Design review of a minibinder against a Bacillota SCP domain-containing protein

The target is an SCP domain-containing protein from Bacillota, and the sequence used may be just one domain of it.

Target sequence: MHTDTNDWTNVVTQVKKPQTTKPVVTRPVVTKPVDKPETTAPVAQPEAPKPTTPESNVGQAGDSQVNQFEKEVVRLTNIERSKQGLKPLTLNVELSKVARIKSKDMVDKKYFDHNSPTYGSPFDMMKSFGISYKAAGENIAYGQRTPEEVVKGWMNSPGHRANILNGNFTEIGVGFYNNYWTQMFIGK

The site combines an exposed strand, its neighboring helices and loops, and a stretch near the target's N-terminus. The binder is a 92-residue minibinder built largely of strands.

Starting binder sequence: MKLLYKFKNKEFTLSLFEFDDEDDADLYELRIFLKLAKRIDEKGRPYKLGGAIGVKVLKSAKIKFKVENDILIVRFDYSDGRISYLEYPLNQ

In silico complex, binder last:
Amino acid sequence: MHTDTNDWTNVVTQVKKPQTTKPVVTRPVVTKPVDKPETTAPVAQPEAPKPTTPESNVGQAGDSQVNQFEKEVVRLTNIERSKQGLKPLTLNVELSKVARIKSKDMVDKKYFDHNSPTYGSPFDMMKSFGISYKAAGENIAYGQRTPEEVVKGWMNSPGHRANILNGNFTEIGVGFYNNYWTQMFIGK
Amino acid sequence: MKLLYKFKNKEFTLSLFEFDDEDDADLYELRIFLKLAKRIDEKGRPYKLGGAIGVKVLKSAKIKFKVENDILIVRFDYSDGRISYLEYPLNQ
């Protein structure tokens, strides 16, 4: 519930000029998804012939193991959204690839931050990989060993829970690599 | 780029920024970044969490913000009379 508007701090981002050459745009920017949610179940990752490692490790060369953890995060995220009456997020495979690159970048370049030394902010990164949005979000995590642990961790933090429960998002991508987790959201 | 608001305590930092949108001259983007201090789970294992959100907003919209009941509330007043809100909890 919001209080009286008199307590607001104004953000002076507009320069009013008596000039018609500057565009004044009245369209709202808050995205509203108009399409119904994707009804297709997440497609199992087709397995191409790949070199196999003799040892199965979390987040290593096995596409099915990485996909399992990433898919399970999507499933658990949508369970939490369902508890709040929200539509499920549609798995976006290209966004998951970007999220996985982010997780790997954090491992390889030894950092934990939304700003990548290689790709910039998550918004810069999405743009550079051809992902467009009107709203976007990113949750990252390090140290949790299972999808259940990471989703619980995010849900127990109000700011991260706010991303998961944001009604303006329609699509999700998840990347897991060596105990680094990236959850990306977009709304078109 | 302009920093509009920053909140920090020993548990976390939250920053609110305004960016011009590179692809649409009629838009800017509000970005919120959240970074928690390193934490220890119930089994004694360290973990970290981070969050970010970006929302594209018409440059013609008037933007106001306040903190109430440990919630950062950002209000957008559009020229057509519509009002919308973004709420971000500060009690992490």
């Amino acid at each position: 519930m919001h209080t009286d508007t008199n307590d607001w701090t104004n953000v002076v981002t507009q320069v009013k000029k008596p000039q018609t050459t500057k565009p004044v745009v009245t369209r709202p920017v808050v995205t509203k998804p108009v399409d119904k949610p994707e009804t297709t179940a997440p497609v199992a990752q087709p397995e191409a012939p790949k070199p196999t490692t003799p040892e199965s490790n979390v987040g290593q060369a096995g596409d099915s193991q990485v996909n399992q953890f990433e898919k399970e995060v999507v499933r658990l995220t949508n369970i939490e959204r369902s508890k709040q009456g929200l539509k499920p997020l549609t798995l976006n495979v290209e966004l998951s690839k970007v999220a996985r690159i982010k997780s790997k970048d954090m491992v390889d370049k030894k950092y934990f931050d939304h700003n990548s030394p290689t790709y910039g902010s998550p918004f810069d990164m999405m743009k550079s990989f051809g992902i467009s949005y009107k709203a976007a979000g990113e949750n990252i995590a390090y140290g949790q060993r299972t999808p259940e642990e990471v989703v619980k961790g995010w849900m127990n933090s109000p700011g991260h829970r706010a991303n998961i429960l944001n009604g303006n998002f329609t699509e999700i991508g998840v990347g897991f690599y060596n105990n680094y987790w990236t959850q990306m959201f977009i709304g078109k | 780029m302009k920093l509009l608001y920053k909140f920090k305590n020993k548990e976390f930092t939250l920053s609110l920024f305004e960016f011009d949108d590179e692809d649409d001259a009629d838009l800017y983007e509000l970005r919120i970044f959240l970074k928690l201090a390193k934490r220890i789970d119930e089994k004694g294992r360290p973990y970290k969490l981070g969050g970010a959100i970006g929302v594209k907003v018409l440059k013609s919209a008037k933007i106001k913000f306040k903190v109430e009941n440990d919630i950062l509330i950002v209000r957008f007043d559009y020229s057509d009379g519509r009002i919308s809100y973004l709420e971000y909890p500060l009690n992490q």

All structures and binding changes here are computed by modelling the interface, and none is measured. Each variant is made from the best design so far, the incumbent, and compared with it.

At the outset, binder residues 48 to 56 pair backbone to backbone with the target between Tyr142 and Lys134. Binder Ile63 and Phe65 pair similarly with target Val11 and Thr9.

The predicted binding outcome for Leu49His with Gln92Met is a loss. On the binder's main pairing strand, Leu49 rests against target Ala141 and His160. Histidine keeps both, reaches Gly153 and Trp154, and hydrogen bonds to Gln144. At the binder's C-terminus, methionine trades Gln92's hydrogen bonds with target Ser157 and the Gly159 backbone for packing against Ser157 and Pro158. Either the missing bonds or the cost of partly burying a polar ring could be responsible.

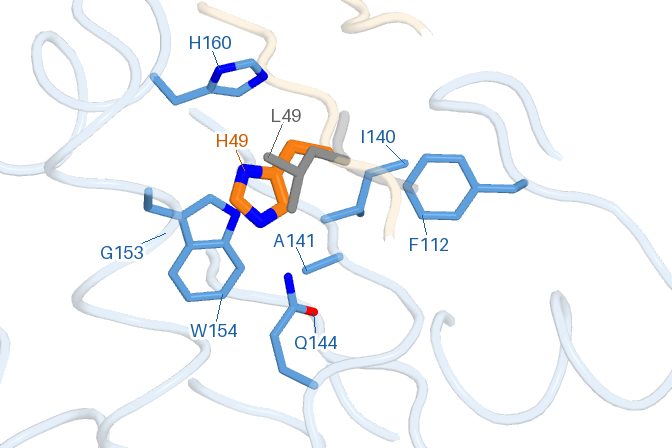
Leu49His, with the old side chain in gray, the new one in orange, and target residues including Ala141, Gln144, Trp154 and His160 in blue. Only one of the repeated predictions is pictured each time, with dashes for its possible hydrogen bonds; the description keeps to bonds found in a majority of the models.

When Lys64Gln and Glu68Asn are introduced, predicted binding is essentially unchanged. On the binder strand beside the target's N-terminal stretch, Gln64 preserves lysine's contacts with target Trp8 and Asn10 and adds a hydrogen bond to Asn10. The shorter Asn68 gives up glutamate's bond to target Thr3. The effects may cancel, or these peripheral bonds may be worth little.

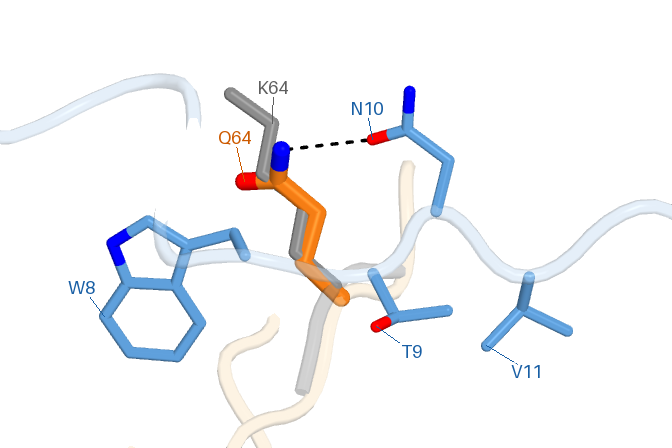
Lys64Gln beside target Trp8 and Asn10, with the old binder overlaid on the new pose.

The Ala52Pro and Lys56Arg double mutant looks like a large step backward in the model. Binder Ala52 sits midway along the pairing strand, against target His114 and Phe123. Proline adds contact with target Pro122 and still pairs with Glu138, but the backbone bond to Asn163 disappears. Arg56 only grazes target Tyr133 and Lys134, losing lysine's backbone pairing with the latter. The binder's salt bridges to target Lys127 also go. Proline is rigid and lacks an amide hydrogen, so it plausibly suits this strand poorly, though either mutation could contribute.

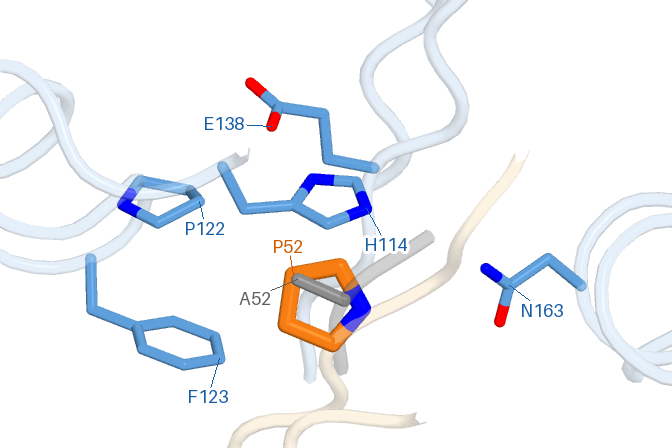
Ala52Pro among target His114, Pro122, Phe123, Glu138 and Asn163.

With Ile53Leu and Gly54Lys in place, the binder is expected to hold the target much more loosely. Residue 53, on the same strand, leaves target Phe169 for Val30 and Asn163. Lys54 keeps glycine's backbone pairing with target Ala136 but puts a long side chain against Phe123. The binder resettles, and its Glu29 loses contact with target Tyr133. Crowding where there was no side chain is a reasonable suspect.

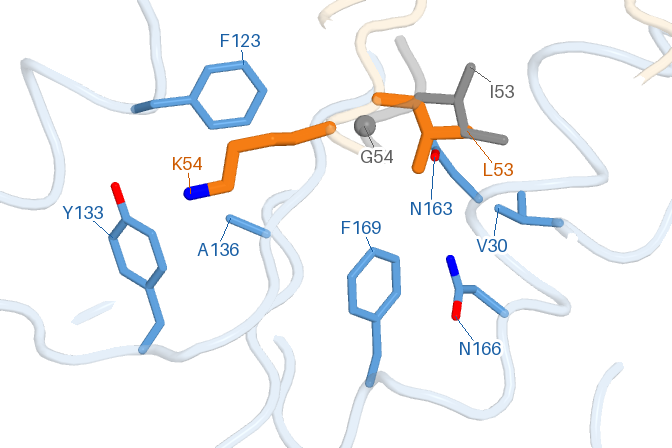
Ile53Leu and Gly54Lys near target Val30, Phe123, Ala136 and Phe169, with the old binder overlaid on the new pose.

If Lys35Gln and Gln92Tyr are introduced, binding is predicted to weaken. Binder loop residue 35 exchanges a salt bridge with target Asp113 for packing and a hydrogen bond at Phe112. Tyr92, like methionine before it, lies against target Ser157 and Pro158 without glutamine's hydrogen bonds. That repetition suggests a polar residue suits the terminus, but the lost salt bridge, and those lost at target Lys127, could also explain the result.

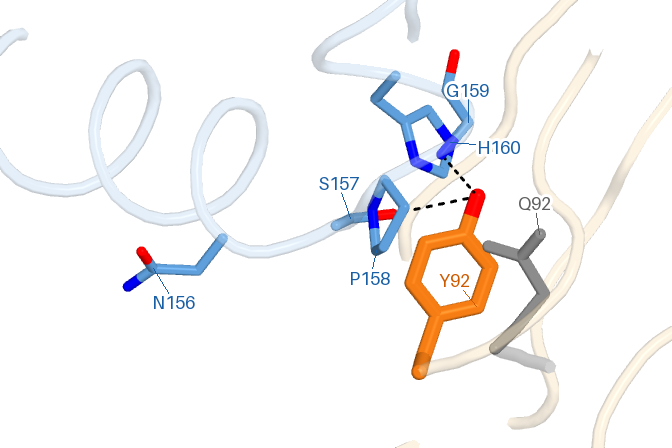
Gln92Tyr near target Ser157, Pro158 and Gly159, with the old binder overlaid on the new pose.

Following Leu30Ile, the model expects the target to be bound better than by the incumbent. Neither side chain makes lasting contact with the target. As the binder repositions, its Glu18 meets target Val11, while contacts with target His2 and Thr3 fall away. These changes do not explain the gain. Residue 30 lies in a strand, where isoleucine's branching near the backbone is generally favorable, so the benefit may be internal. Leu30Ile is carried forward.

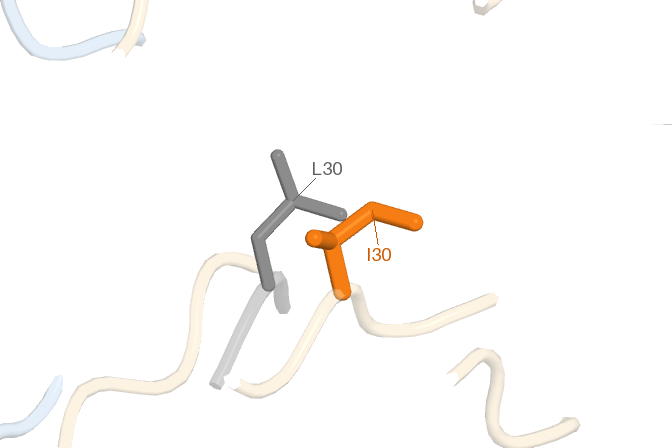
Leu30Ile, with no target residue near enough to show.

For Ala52Met with Tyr88Gln, the computed outcome is a heavy loss. Met52 retains alanine's backbone bonds to target Glu138 and Asn163 and extends past His114 to Pro122 and Phe123. Meanwhile, binder Phe33 loses contact with that same Phe123, suggesting that methionine displaces existing packing. In the binder's last strand, Gln88 gives up tyrosine's hydrogen bond to target Asn163 and only brushes Gly159. This pair alone cannot apportion the blame.

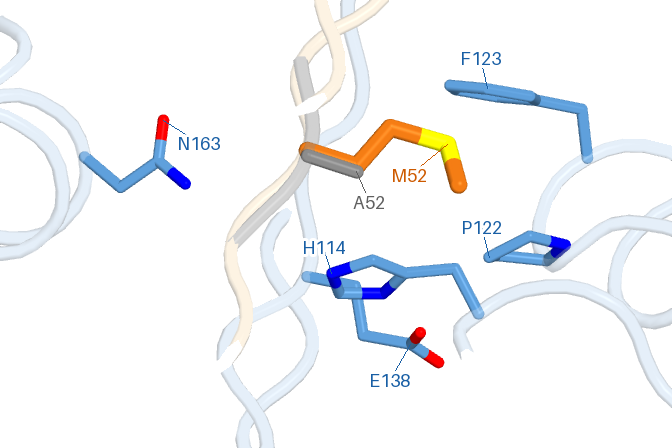
Ala52Met among target His114, Pro122, Phe123, Glu138 and Asn163.

Introducing Lys43Val leaves modelled binding about where it was. This binder loop position has no persistent target contact as either lysine or valine, so its charge appears dispensable. The incumbent stays.

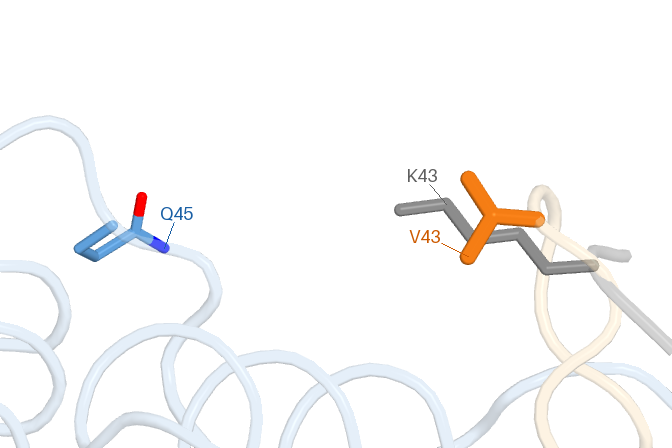
Lys43Val with target Gln45 nearby.

The Lys64Glu and Tyr78Met mutant looks like a wash in the prediction. Glu64 loses lysine's contact with target Trp8, and neighboring binder Ile63 stops pairing with target Val11. Met78, on the next binder strand, reaches target Asn168 where tyrosine had no regular partner, and binder Glu42 gains a salt bridge to target Lys152. The new contacts may offset the looser N-terminal attachment.

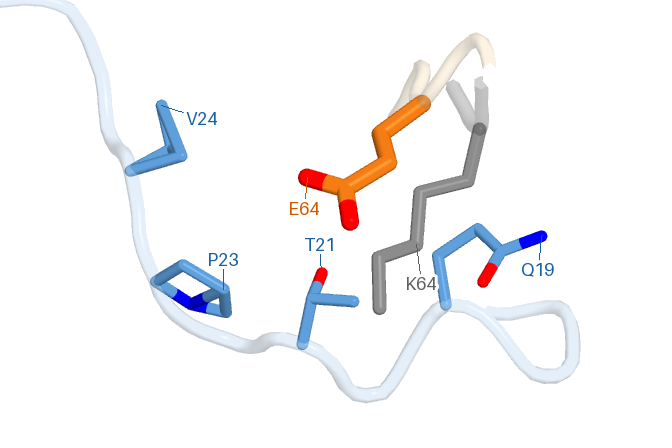
Lys64Glu near target Gln19, Thr21, Pro23 and Val24, with the old binder overlaid on the new pose.

Once Lys48Glu and Ala52Met are made, the predicted hold on the target is far looser. Glu48 still touches target Phe112 but loses lysine's packing and backbone pairing with Tyr142, at one end of the paired strand. Met52 again reaches target Pro122 and Phe123, and this time binder Phe33 loses target His114. Every replacement of Ala52 so far accompanies a large loss, which suggests little spare room there, although none is tested alone.

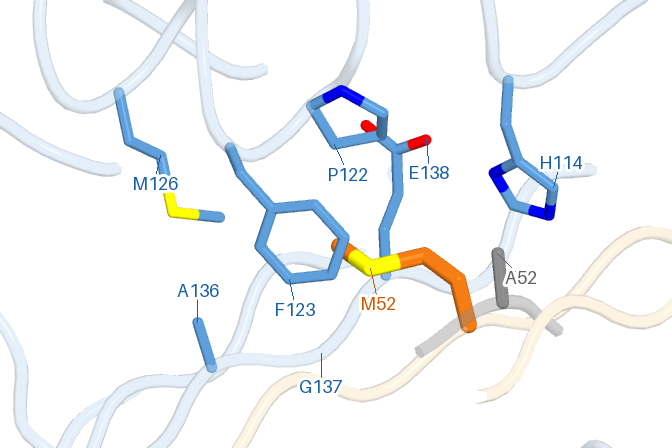
Ala52Met near target His114, Pro122, Phe123 and Met126.

If Gly51Ser and Tyr88Gln are introduced together, modelled binding improves. Ser51 keeps glycine's backbone bonds to target His114 and His160 and adds packing against His160, apparently small enough to fit without disturbing the strand. Gln88 again loses the bond to target Asn163 and has only slight contact with Gly159. Elsewhere, binder Arg31 gains a salt bridge to target Asp124. Serine is the more visible contributor, but is not isolated. Since Gln88 is tolerated here, Met52 becomes the likelier cause of their earlier joint loss. Both mutations join the incumbent.

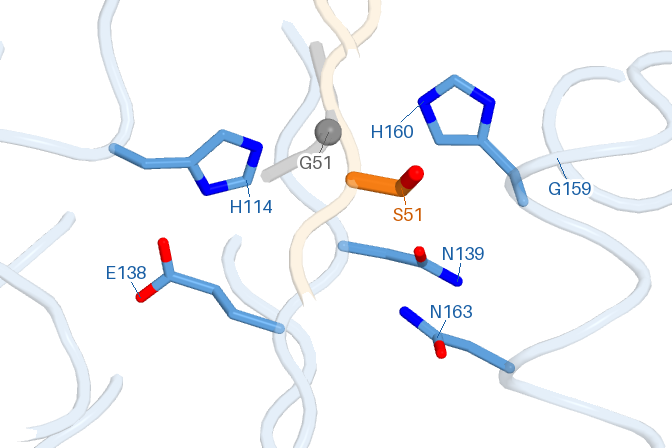
Gly51Ser among target His114, Gly159, His160 and Asn163.

After Leu58Pro and Lys64Val, the target is predicted to be bound better than by the incumbent. Where Lys64 touches only target Trp8, valine lies against Trp8, Thr9 and Asn10. A compact, strand-favoring side chain may help this pairing in a way glutamine and glutamate do not. Residue 58, at the end of the binder's main pairing strand, has no sustained target contact before or after, though proline could stiffen the approach to the following loop. Binder Tyr47 also regains target Gln144. The pair is kept and shares the credit.

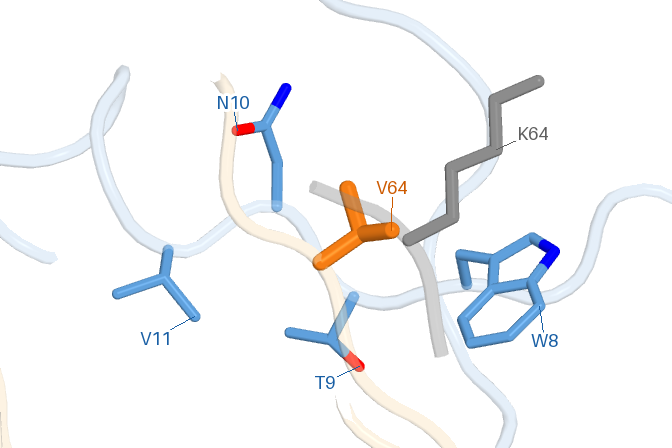
Lys64Val alongside target Trp8, Thr9, Asn10 and Val11.

The computed outcome for Ile53Leu with Gly54Lys, now on this incumbent, is a loss. Leu53 keeps isoleucine's contact with target Phe169 this time. Lys54 stays paired with target Ala136 while its side chain presses on Phe123, Tyr133 and Ala136, and binder Glu29 and Lys56 both lose Tyr133. The disruption at Tyr133 recurs even with Phe169 held, supporting the inference that lysine crowds its neighbors.

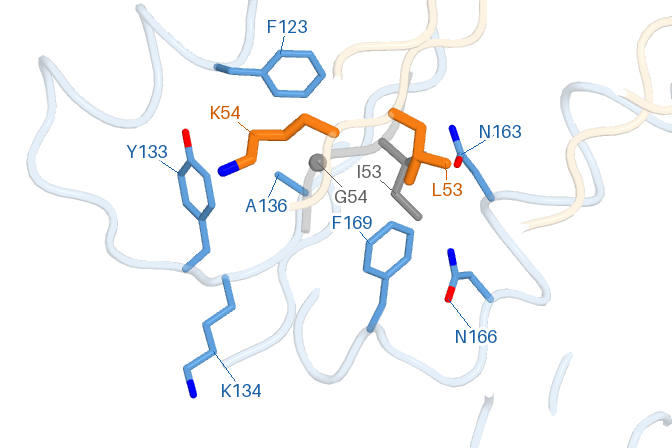
Ile53Leu and Gly54Lys near target Phe123, Tyr133, Ala136 and Phe169.

When Glu29Ile is introduced, the model shows essentially no change in binding. This binder strand residue gives up its hydrogen bond to target Tyr133 but still touches the ring and now also reaches Phe123. Binder Lys56 picks up a bond to the target's Tyr133 backbone. Nonpolar contact seems an adequate substitute beside these aromatics, and the incumbent keeps Glu29.

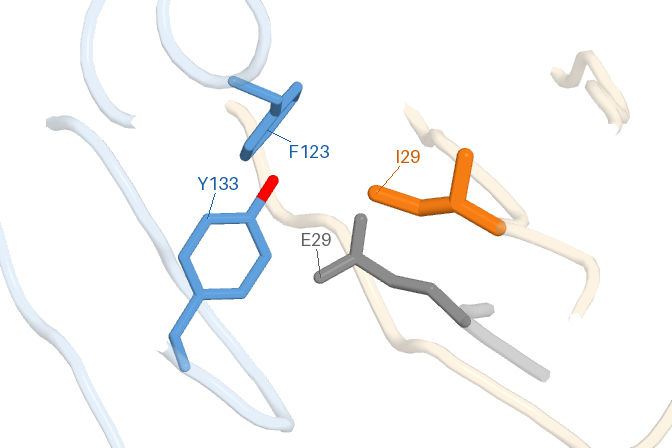
Glu29Ile beside target Phe123 and Tyr133.

The Ile53Val and Val64Phe mutant looks like a step backward in the prediction. Valine is one carbon shorter than isoleucine, and binder residue 53 goes from resting on target Phe169 to merely skimming it and its surroundings. Phe64 touches the same target Trp8, Thr9 and Asn10 as valine, so its bulk brings no new partners. Underfilling at 53 is the more evident explanation, although phenylalanine may also contribute.

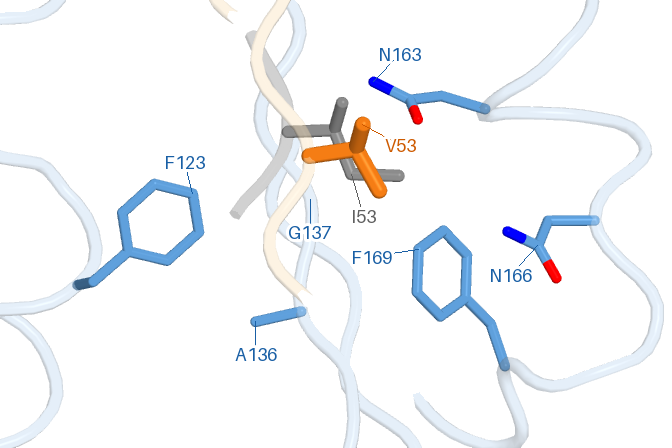
Ile53Val near target Phe123, Ala136, Gly137, Asn163 and Phe169.

The best design overall carries Leu30Ile, Gly51Ser, Leu58Pro, Lys64Val and Tyr88Gln. It is predicted to bind far better than the starting design, with a confidently modelled interface.

Final binder sequence: MKLLYKFKNKEFTLSLFEFDDEDDADLYEIRIFLKLAKRIDEKGRPYKLGSAIGVKVPKSAKIVFKVENDILIVRFDYSDGRISYLEQPLNQ

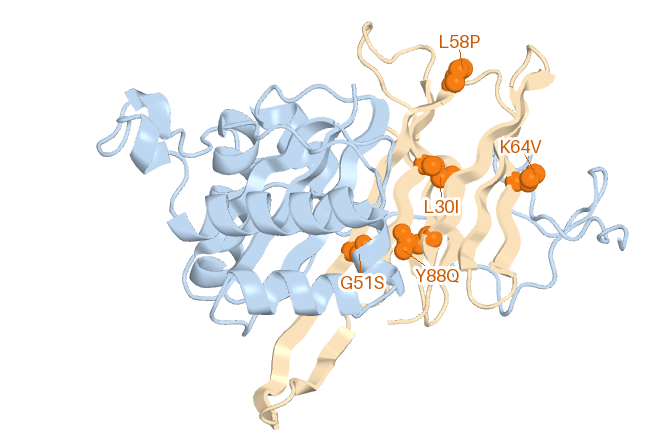
The final complex, with the target in pale blue, the binder in pale orange, and side chains that differ from the start as orange spheres.

For this target, the predictions favor an unbroken binder strand, paired through residues 48, 50, 52, 54 and 56 with target Tyr142, Ile140, Glu138, Ala136 and Lys134. Its middle appears to need small residues: serine at 51, alanine at 52 and glycine at 54. In the final model, the binder's Ser51 also hydrogen bonds to target Asn163 and the Gly159 backbone. The favored nonpolar side chains are leucine at 49, against target Ala141 and Trp154, and isoleucine at 53, against target Phe169, with binder Phe33 covering target His114 and Phe123.

Beyond that strand, the predictions favor isoleucine at binder position 30, valine at 64 beside target Trp8 to Asn10 together with proline at 58, and glutamine over methionine or tyrosine at 92. Binder positions 29 and 43 tolerate the nonpolar replacements tried. They argue against proline or bulk at 52, a long side chain at 54, a shorter one at 53, and mutations that unpair either end of the main strand, although these lessons all rest on paired mutations. Extra contacts are a poor guide when they come at the expense of packing already in place.